Interviewer: The target is a GIY-YIG nuclease family protein from Hippea: MKIEKPCVKFGGFFKTKGAYALLIKVDRDRDIVIGALGNVSFKKGFYVYVGSAMGGLNHRLKRHLSKNKKLRWHIDYLLQKAEVVGVMVWESNKRIEDKIAKKLIKRFKFVKGFGSSDSKLKSHLFFCKDREKLIETLFKALRRSSVFVEF

The starting minibinder has 92 residues: MKFKLLGYKGNEIPPPGPGGNVFVLRAKGANPEEKEVLLEIGGMLSEVMRTKDPEERRKKMEELRKFIEEQLKKDFSKEFKEFLKKLYEALQ

Predicted starting complex, target first:
């Protein structure tokens, strides 16, 4: 008998708004055209993208996990060539993503201008070969209850 | 800040603490459908954590347990089902 994949009905995850981080695996050195940033070289390893979903975490995260979308943001171009391997969420009625990004920018190399057109920070995309160093920094970024899901 | 690995027997779902806690759901190798289930569980757990009224929190925890029971009936991988069983037991 051919087994059909069941239709999983979701009520939506993280039904509120807040900040999030995507843990992203780049499986080999790649050159990727990132919209107006032009051609950007990515090293094999792990990246963290820090974003805000003040319009809703559920909708935003579902969009990031989908390959079938119009490419609008820098992160959209990267995610066509790289895999999300983890998600961290901080629920908040306030924009707090810059507080998180400030912790990462002090410790990690970053892709200049990535995801930061409306931010005072130089970047919202950070790199390390060691994914656990990135995760450790995320866990300590805010004194607030949070959820980390790793695939 | 404490790191918790859900799905191990004996692990607790911590109440909201003064400095906050990080709940960790790790199911390495999850396929796209399993990833969505993990995210749903993460969101339901987040809702439980932010619910202050003890009776409402208990009801939301029960909803989460029932959701996991429903997923265990589906044709997911053996590894993912073992993870879900451990998580279900930890939420008792």
């Amino acid at each position: 008998m051919k087994i059909e994949k069941p239709c999983v009905k979701f009520g939506g995850f993280f039904k509120t708004k807040g900040a999030y981080a995507l843990l992203i695996k780049v499986d080999r050195d790649r050159d990727i055209v990132i919209g107006a940033l032009g051609n950007v070289s990515f090293k094999k390893g792990f990246y963290v993208y820090v974003g805000s979903a003040m319009g809703g975490l559920n909708h935003r995260l579902k969009r990031h996990l989908s390959k079938n979308k119009k490419l609008r943001w820098h992160i959209d171009y990267l995610l066509q060539k790289a895999e999300v391997v983890g998600v961290m969420v901080w629920e908040s009625n306030k924009r707090i993503e810059d507080k998180i990004a400030k912790k990462l920018i002090k410790r990690f190399k970053f892709v200049k201008g990535f995801g930061s057109s409306d931010s005072k920070l130089k970047s919202h995309l950070f790199f390390c070969k060691d994914r656990e160093k990135l995760i450790e920094t995320l866990f300590k970024a805010l004194r607030r209850s949070s959820v980390f899901v790793e695939f | 800040m404490k790191f918790k690995l859900l799905g191990y027997k004996g692990n607790e779902i911590p109440p909201p603490g003064p400095g906050g806690n990080v709940f960790v759901l790790r199911a390495k190798g999850a396929n796209p459908e399993e990833k969505e289930v993990l995210l749903e569980i993460g969101g339901m757990l987040s809702e439980v954590m932010r619910t202050k009224d003890p009776e409402e929190r208990r009801k939301k925890m029960e909803e989460l347990r029932k959701f996991i029971e429903e997923q265990l009936k589906k044709d997911f991988s053996k590894e993912f089902k073992e993870f879900l069983k451990k998580l279900y037991e930890a939420l008792q």

Where do they meet?

Designer: Binder strand 2 pairs with the target strand at S146 to E150, while binder helix 1 lies against a largely hydrophobic surface that includes target F10, F13, F14, V87 and F151. All structures and binding outcomes here are predictions, with nothing measured. Each mutant is compared with the reference, the best design so far.

Interviewer: What do G17D, L25F and E40D do to the binder?

Designer: The mutant ranks worse. Position 17 has no stable contact either way, and F25 keeps leucine's strand pairing and packing on target V149. In helix 1, the shorter D40 trades packing on target F10 for a hydrogen bond to target N58 and a salt bridge with target K62. The binder shifts and L39 loses target F13 and V149, so the new polar contacts may not repay the lost packing.

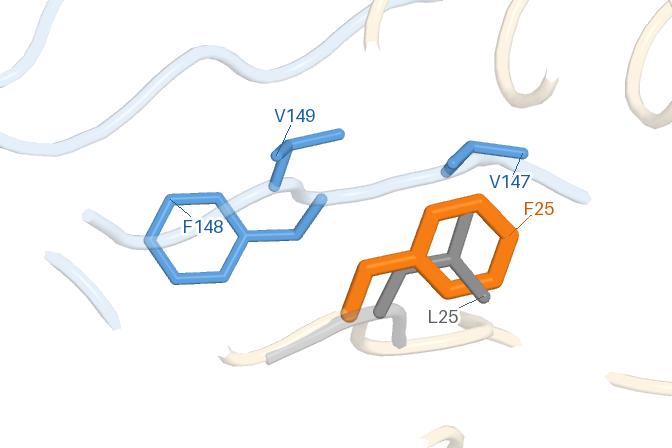
L25F beside target V147, F148 and V149, with the old side chain gray, the new one orange and target residues blue. These views use one predicted model apiece and draw its polar contacts as dashes; a bond that most other predictions lack is treated as absent in the text.

Interviewer: And V22H with R26K, in strand 2?

Designer: The modelled interface improves, and this becomes the reference. V22 packs against target M88 and F139; histidine keeps F139 and adds a hydrogen bond to target S146. K26 gives up arginine's salt bridges with target E132 and E150. The binder resettles, bringing L39 and E40 onto target F14 and E36 onto target K62. A polar group may suit position 22, though neither change is tested alone.

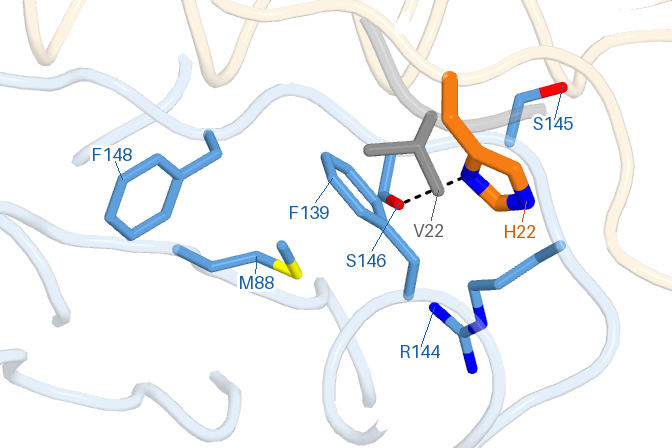
V22H among target M88, F139, S146 and F148.

Interviewer: How about P18M, F23V and R50L?

Designer: Binding is predicted to be weaker. M18 loses proline's glancing contact with target R143 and R144. V23 keeps the strand pairing and packs on target V147. In helix 1, L50 removes a positive charge from beside target R144 and rests on target E91. Those last two sound helpful, but the binder moves, parting E40 from target F14 and L45 from target V147, which may outweigh them.

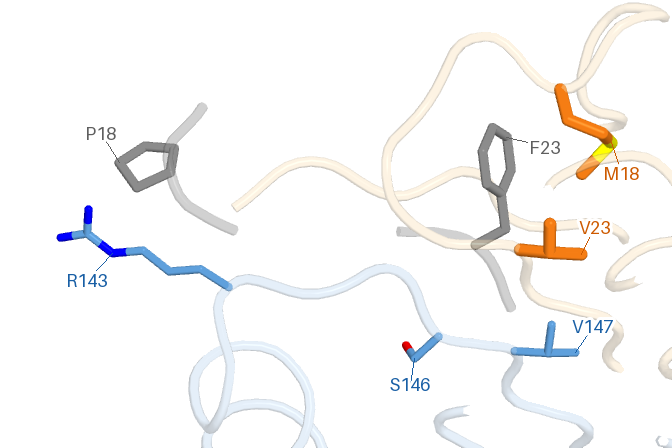
F23V and P18M with target R143, S146 and V147.

Interviewer: What about K35E, E36V and L38Y in helix 1?

Designer: This mutant ranks far worse, with no reliable placement on the target. In the reference, K35 lies against target F151, E36 lies against target K62, and L38 grazes target V149. Reversing one charge, removing another and adding a bulky ring could each disturb the helix's fit.

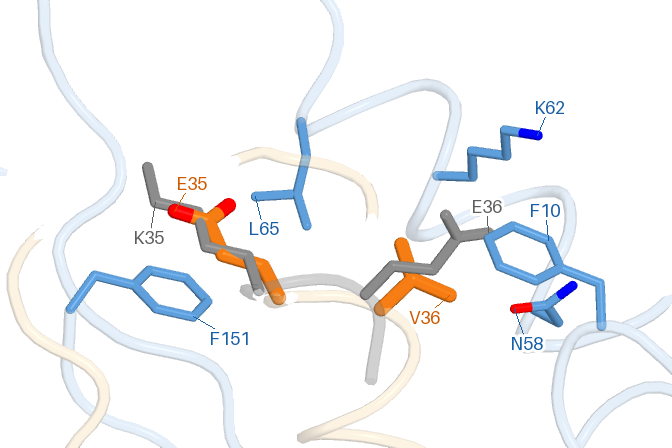
E36V and K35E with target K62, L65 and F151.

Interviewer: Take V24L, E36P and L45F.

Designer: The modelled interface deteriorates sharply. On strand 2, L24 packs on target F148 instead of F139. P36 loses target K62, and F45 loses leucine's contact with target V147. Proline lacks the backbone NH needed for helical hydrogen bonding, so it is a plausible culprit, though not an isolated one.

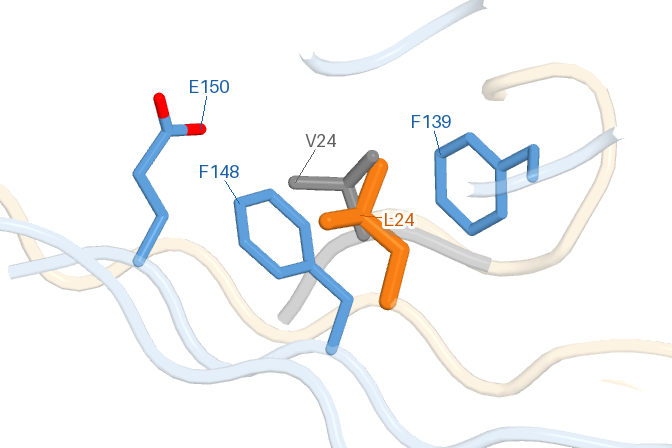
V24L near target F139, F148 and E150.

Interviewer: What happens with K35Y and E40W?

Designer: The mutant is predicted to bind much more weakly. Y35 still meets target F151. E40 fits against target G12 and F14 and hydrogen-bonds to the backbone of target F13; tryptophan replaces all that with packing on target P6 and F13. L39 also loses target F14 and F151. Large rings may keep the helix from seating properly, even on an aromatic surface.

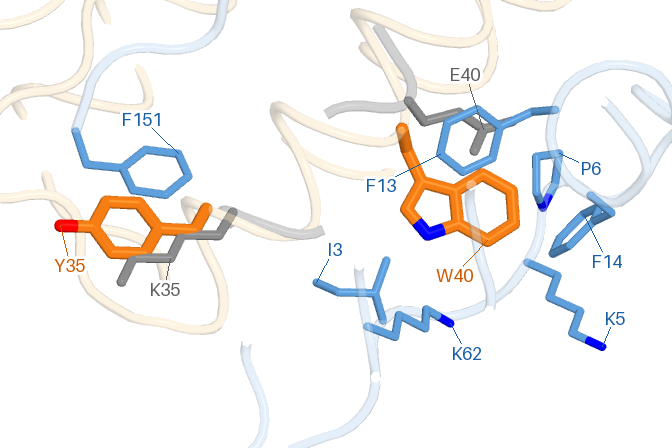
E40W and K35Y with target P6, F13, F14 and F151.

Interviewer: And N21F, K28L and E40M?

Designer: That combination ranks far worse. In the loops flanking strand 2, F21 keeps its backbone bonds and adds packing on target S145, while L28 meets target F151 as lysine does. M40 touches target F13 but cannot make glutamate's hydrogen bond. The binder shifts, and L45 leaves target V147. The missing bond may contribute.

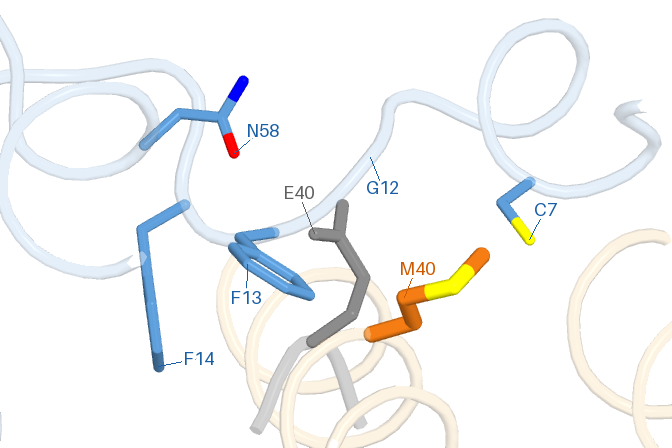
E40M beside target G12, F13, F14 and N58.

Interviewer: How do F23V and S46L fare?

Designer: Predicted binding weakens. V23 preserves the strand pairing. In helix 1, S46 only brushes the target, whereas leucine packs against target V89, E91 and V147. Yet the binder moves, with L39 and E40 losing target F14 and L45 losing target V147. Filling this space may displace the rest of the helix.

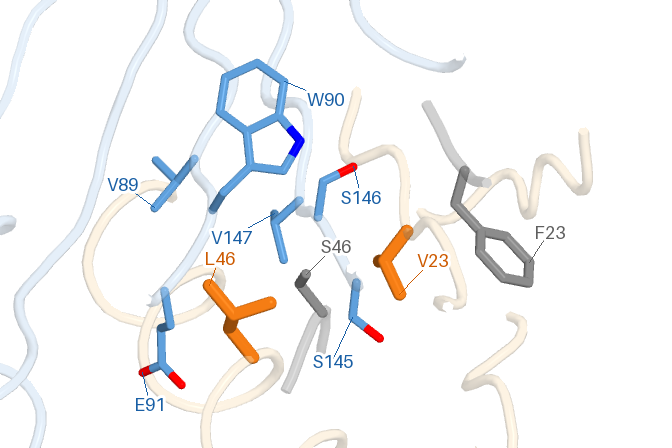
S46L and F23V with target V89, E91 and V147.

Interviewer: What follows from P18I, N21S and E36D?

Designer: The modelled interface deteriorates. I18 loses proline's light touch on the target. S21 keeps a hydrogen bond to target S145 but loses the backbone pairing with target S146. D36, one carbon shorter than glutamate, scarcely reaches target K62. These small losses may add up.

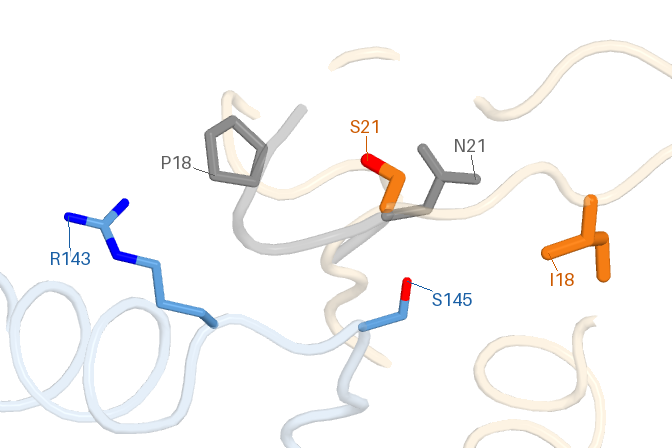
N21S and P18I near target R143 and S145.

Interviewer: What about V24I with E40M?

Designer: It ranks worse. I24 packs on target F139 just as valine does. M40 contacts target F14 and N58, but the hydrogen bond to the target F13 backbone is gone. That points toward position 40, where glutamate seems to offer a useful combination of reach and a polar tip.

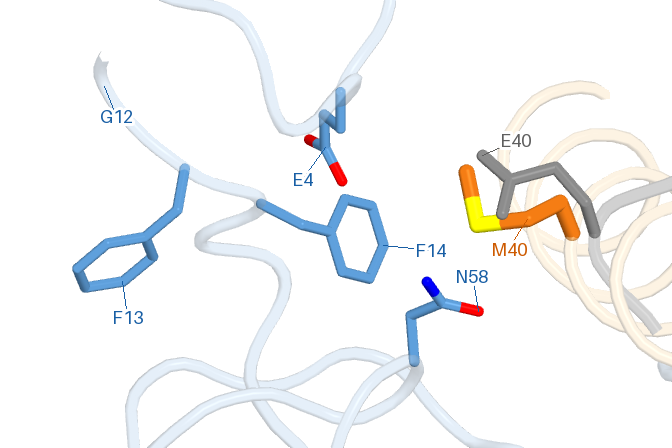
E40M with target F13, F14 and N58.

Interviewer: And F23M, K35T and E70D?

Designer: Much weaker binding is predicted. M23 keeps the strand pairing, T35 still touches target F151, and position 70 in helix 2 has no lasting contact either way. These local contacts don't explain the drop. Elsewhere, E36 loses target K62 and L39 loses target F14 and F151, perhaps because threonine is a poorer helix former than lysine.

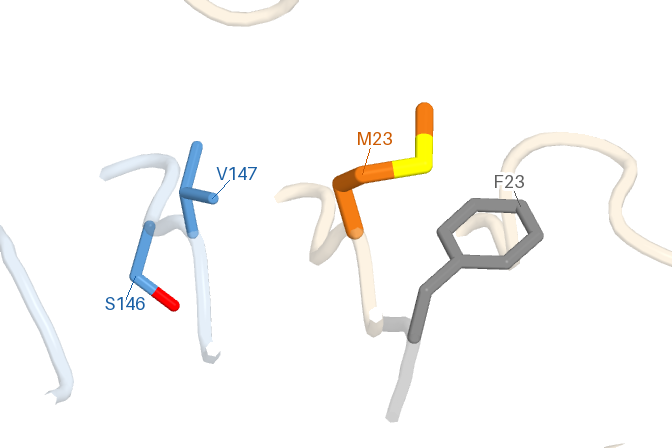
F23M beside target S146 and V147.

Interviewer: What do G20R, L39F and L45N do?

Designer: The modelled interface deteriorates greatly. R20 replaces a loop glycine that skims the target, putting a positive charge beside target R143. L39 nestles among target F14, V87, V149 and F151; phenylalanine keeps only V87 and reaches target L65 instead. Polar N45 loses target V147. The binder shifts and E40 loses its hydrogen bond. Repulsion and poorer hydrophobic fit could both contribute.

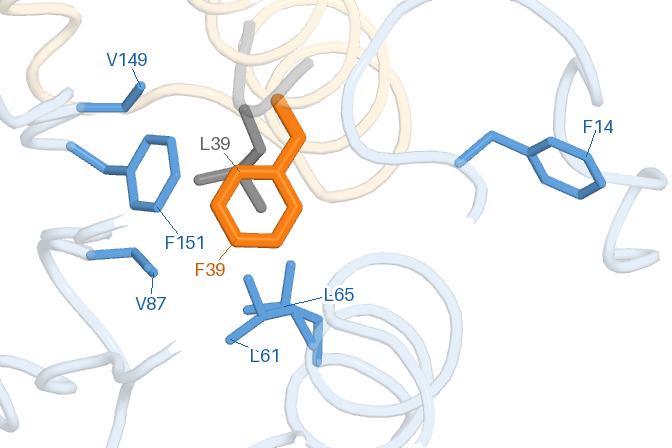
L39F among target F14, L65, V87, V149 and F151.

Interviewer: How about E40M, G42Q and S46V?

Designer: The mutant ranks far worse, and its position on the target is uncertain. Methionine removes the polar tip at 40. G42 sits close to target V147 and V149, and S46 close to target S145 through V147, so larger side chains may crowd the helix against that strand.

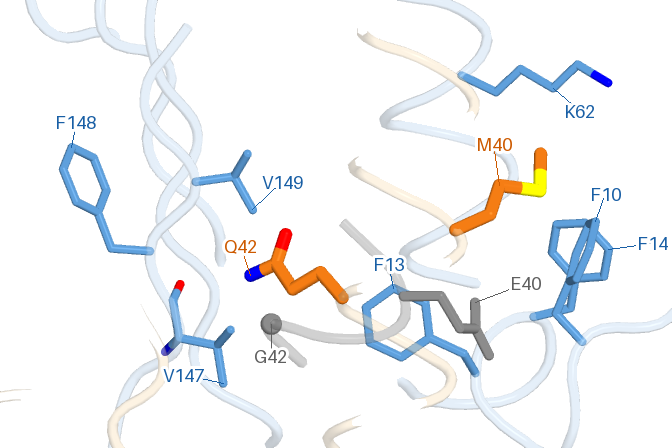
E40M and G42Q with target F13, F14, V147 and V149.

Interviewer: And L39E with E70T?

Designer: Predicted binding is far weaker, with no dependable complex. E70 has no stable target contact in the reference, so suspicion falls on 39. Glutamate would put a charge into leucine's hydrophobic pocket, where shedding water is costly.

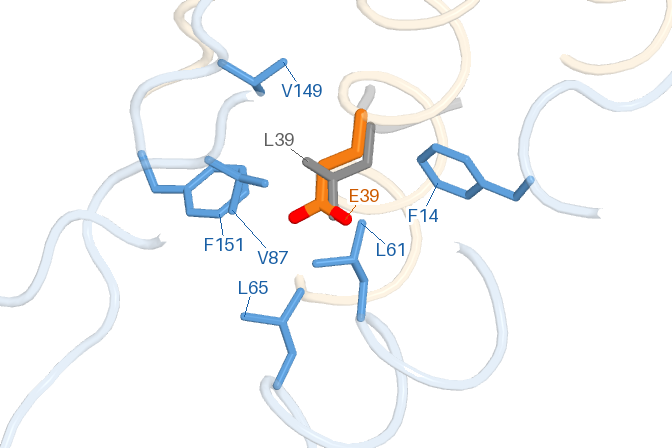
L39E, laid onto the reference pose, among target F14, V87, V149 and F151.

Interviewer: What about N21G, H22Q and L25I?

Designer: This mutant is predicted to bind more tightly and becomes the reference. G21 keeps both backbone bonds, to target S145 and S146. Q22 still packs on target F139 and hydrogen-bonds to its backbone instead of to target S146. I25, with a branched side chain suited to strands, keeps the pairing and covers target V147 as well as V149. Binder Y8 gains target I135 and V24 gains target F148, although L39 loses target F14. A snugger strand may explain the gain, with the credit shared.

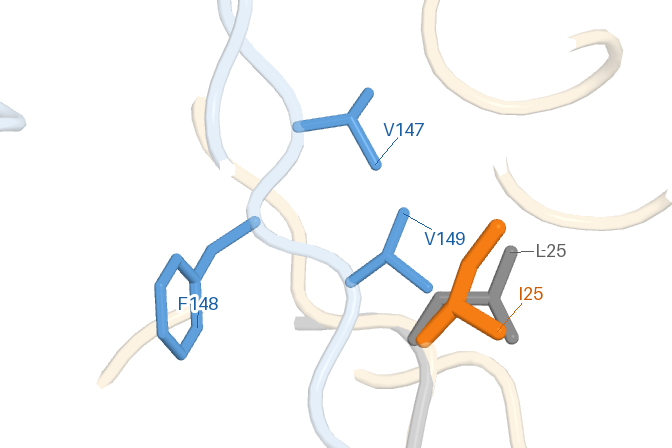
L25I against target V147, F148 and V149.

Interviewer: Which design is best overall?

Designer: That one, carrying N21G, V22Q, L25I and R26K. It ranks far better than the start, with a confidently predicted interface. Its sequence is: MKFKLLGYKGNEIPPPGPGGGQFVIKAKGANPEEKEVLLEIGGMLSEVMRTKDPEERRKKMEELRKFIEEQLKKDFSKEFKEFLKKLYEALQ

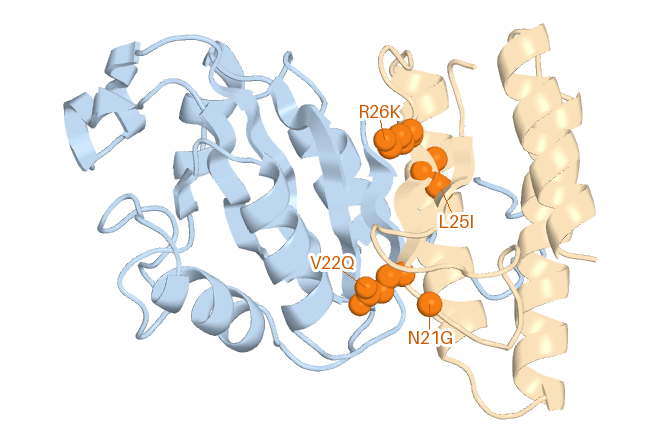
The final complex, with the target pale blue, the binder pale orange and side chains that differ from the start as orange spheres.

Interviewer: What does this target want from a binder?

Designer: The predictions favor backbone pairing from binder positions 21 to 27 along target S145 to E150. Around that strand, they favor a hydrogen-bonding side chain at 22 and valine at 24 beside target F139, phenylalanine at 23, and isoleucine at 25 over target V147 and V149. Arginine's salt bridges at 26 appear dispensable.

In helix 1, they favor leucine at 39 in the pocket around target V87, V149 and F151, and leucine at 45 on target V147. Glutamate suits 40, where it both packs and bonds to the backbone around target F13 and F14. E36 reaches target K62, and K35 lies against target F151.

They disfavor charge or a ring at 39, shorter or hydrophobic replacements at 40, bulk at 42 and 46, proline within the helix, and positive charge beside target R143. Since every mutant combines changes, these preferences are inferences, but a new contact repeatedly fails to pay when the helix loses its existing fit.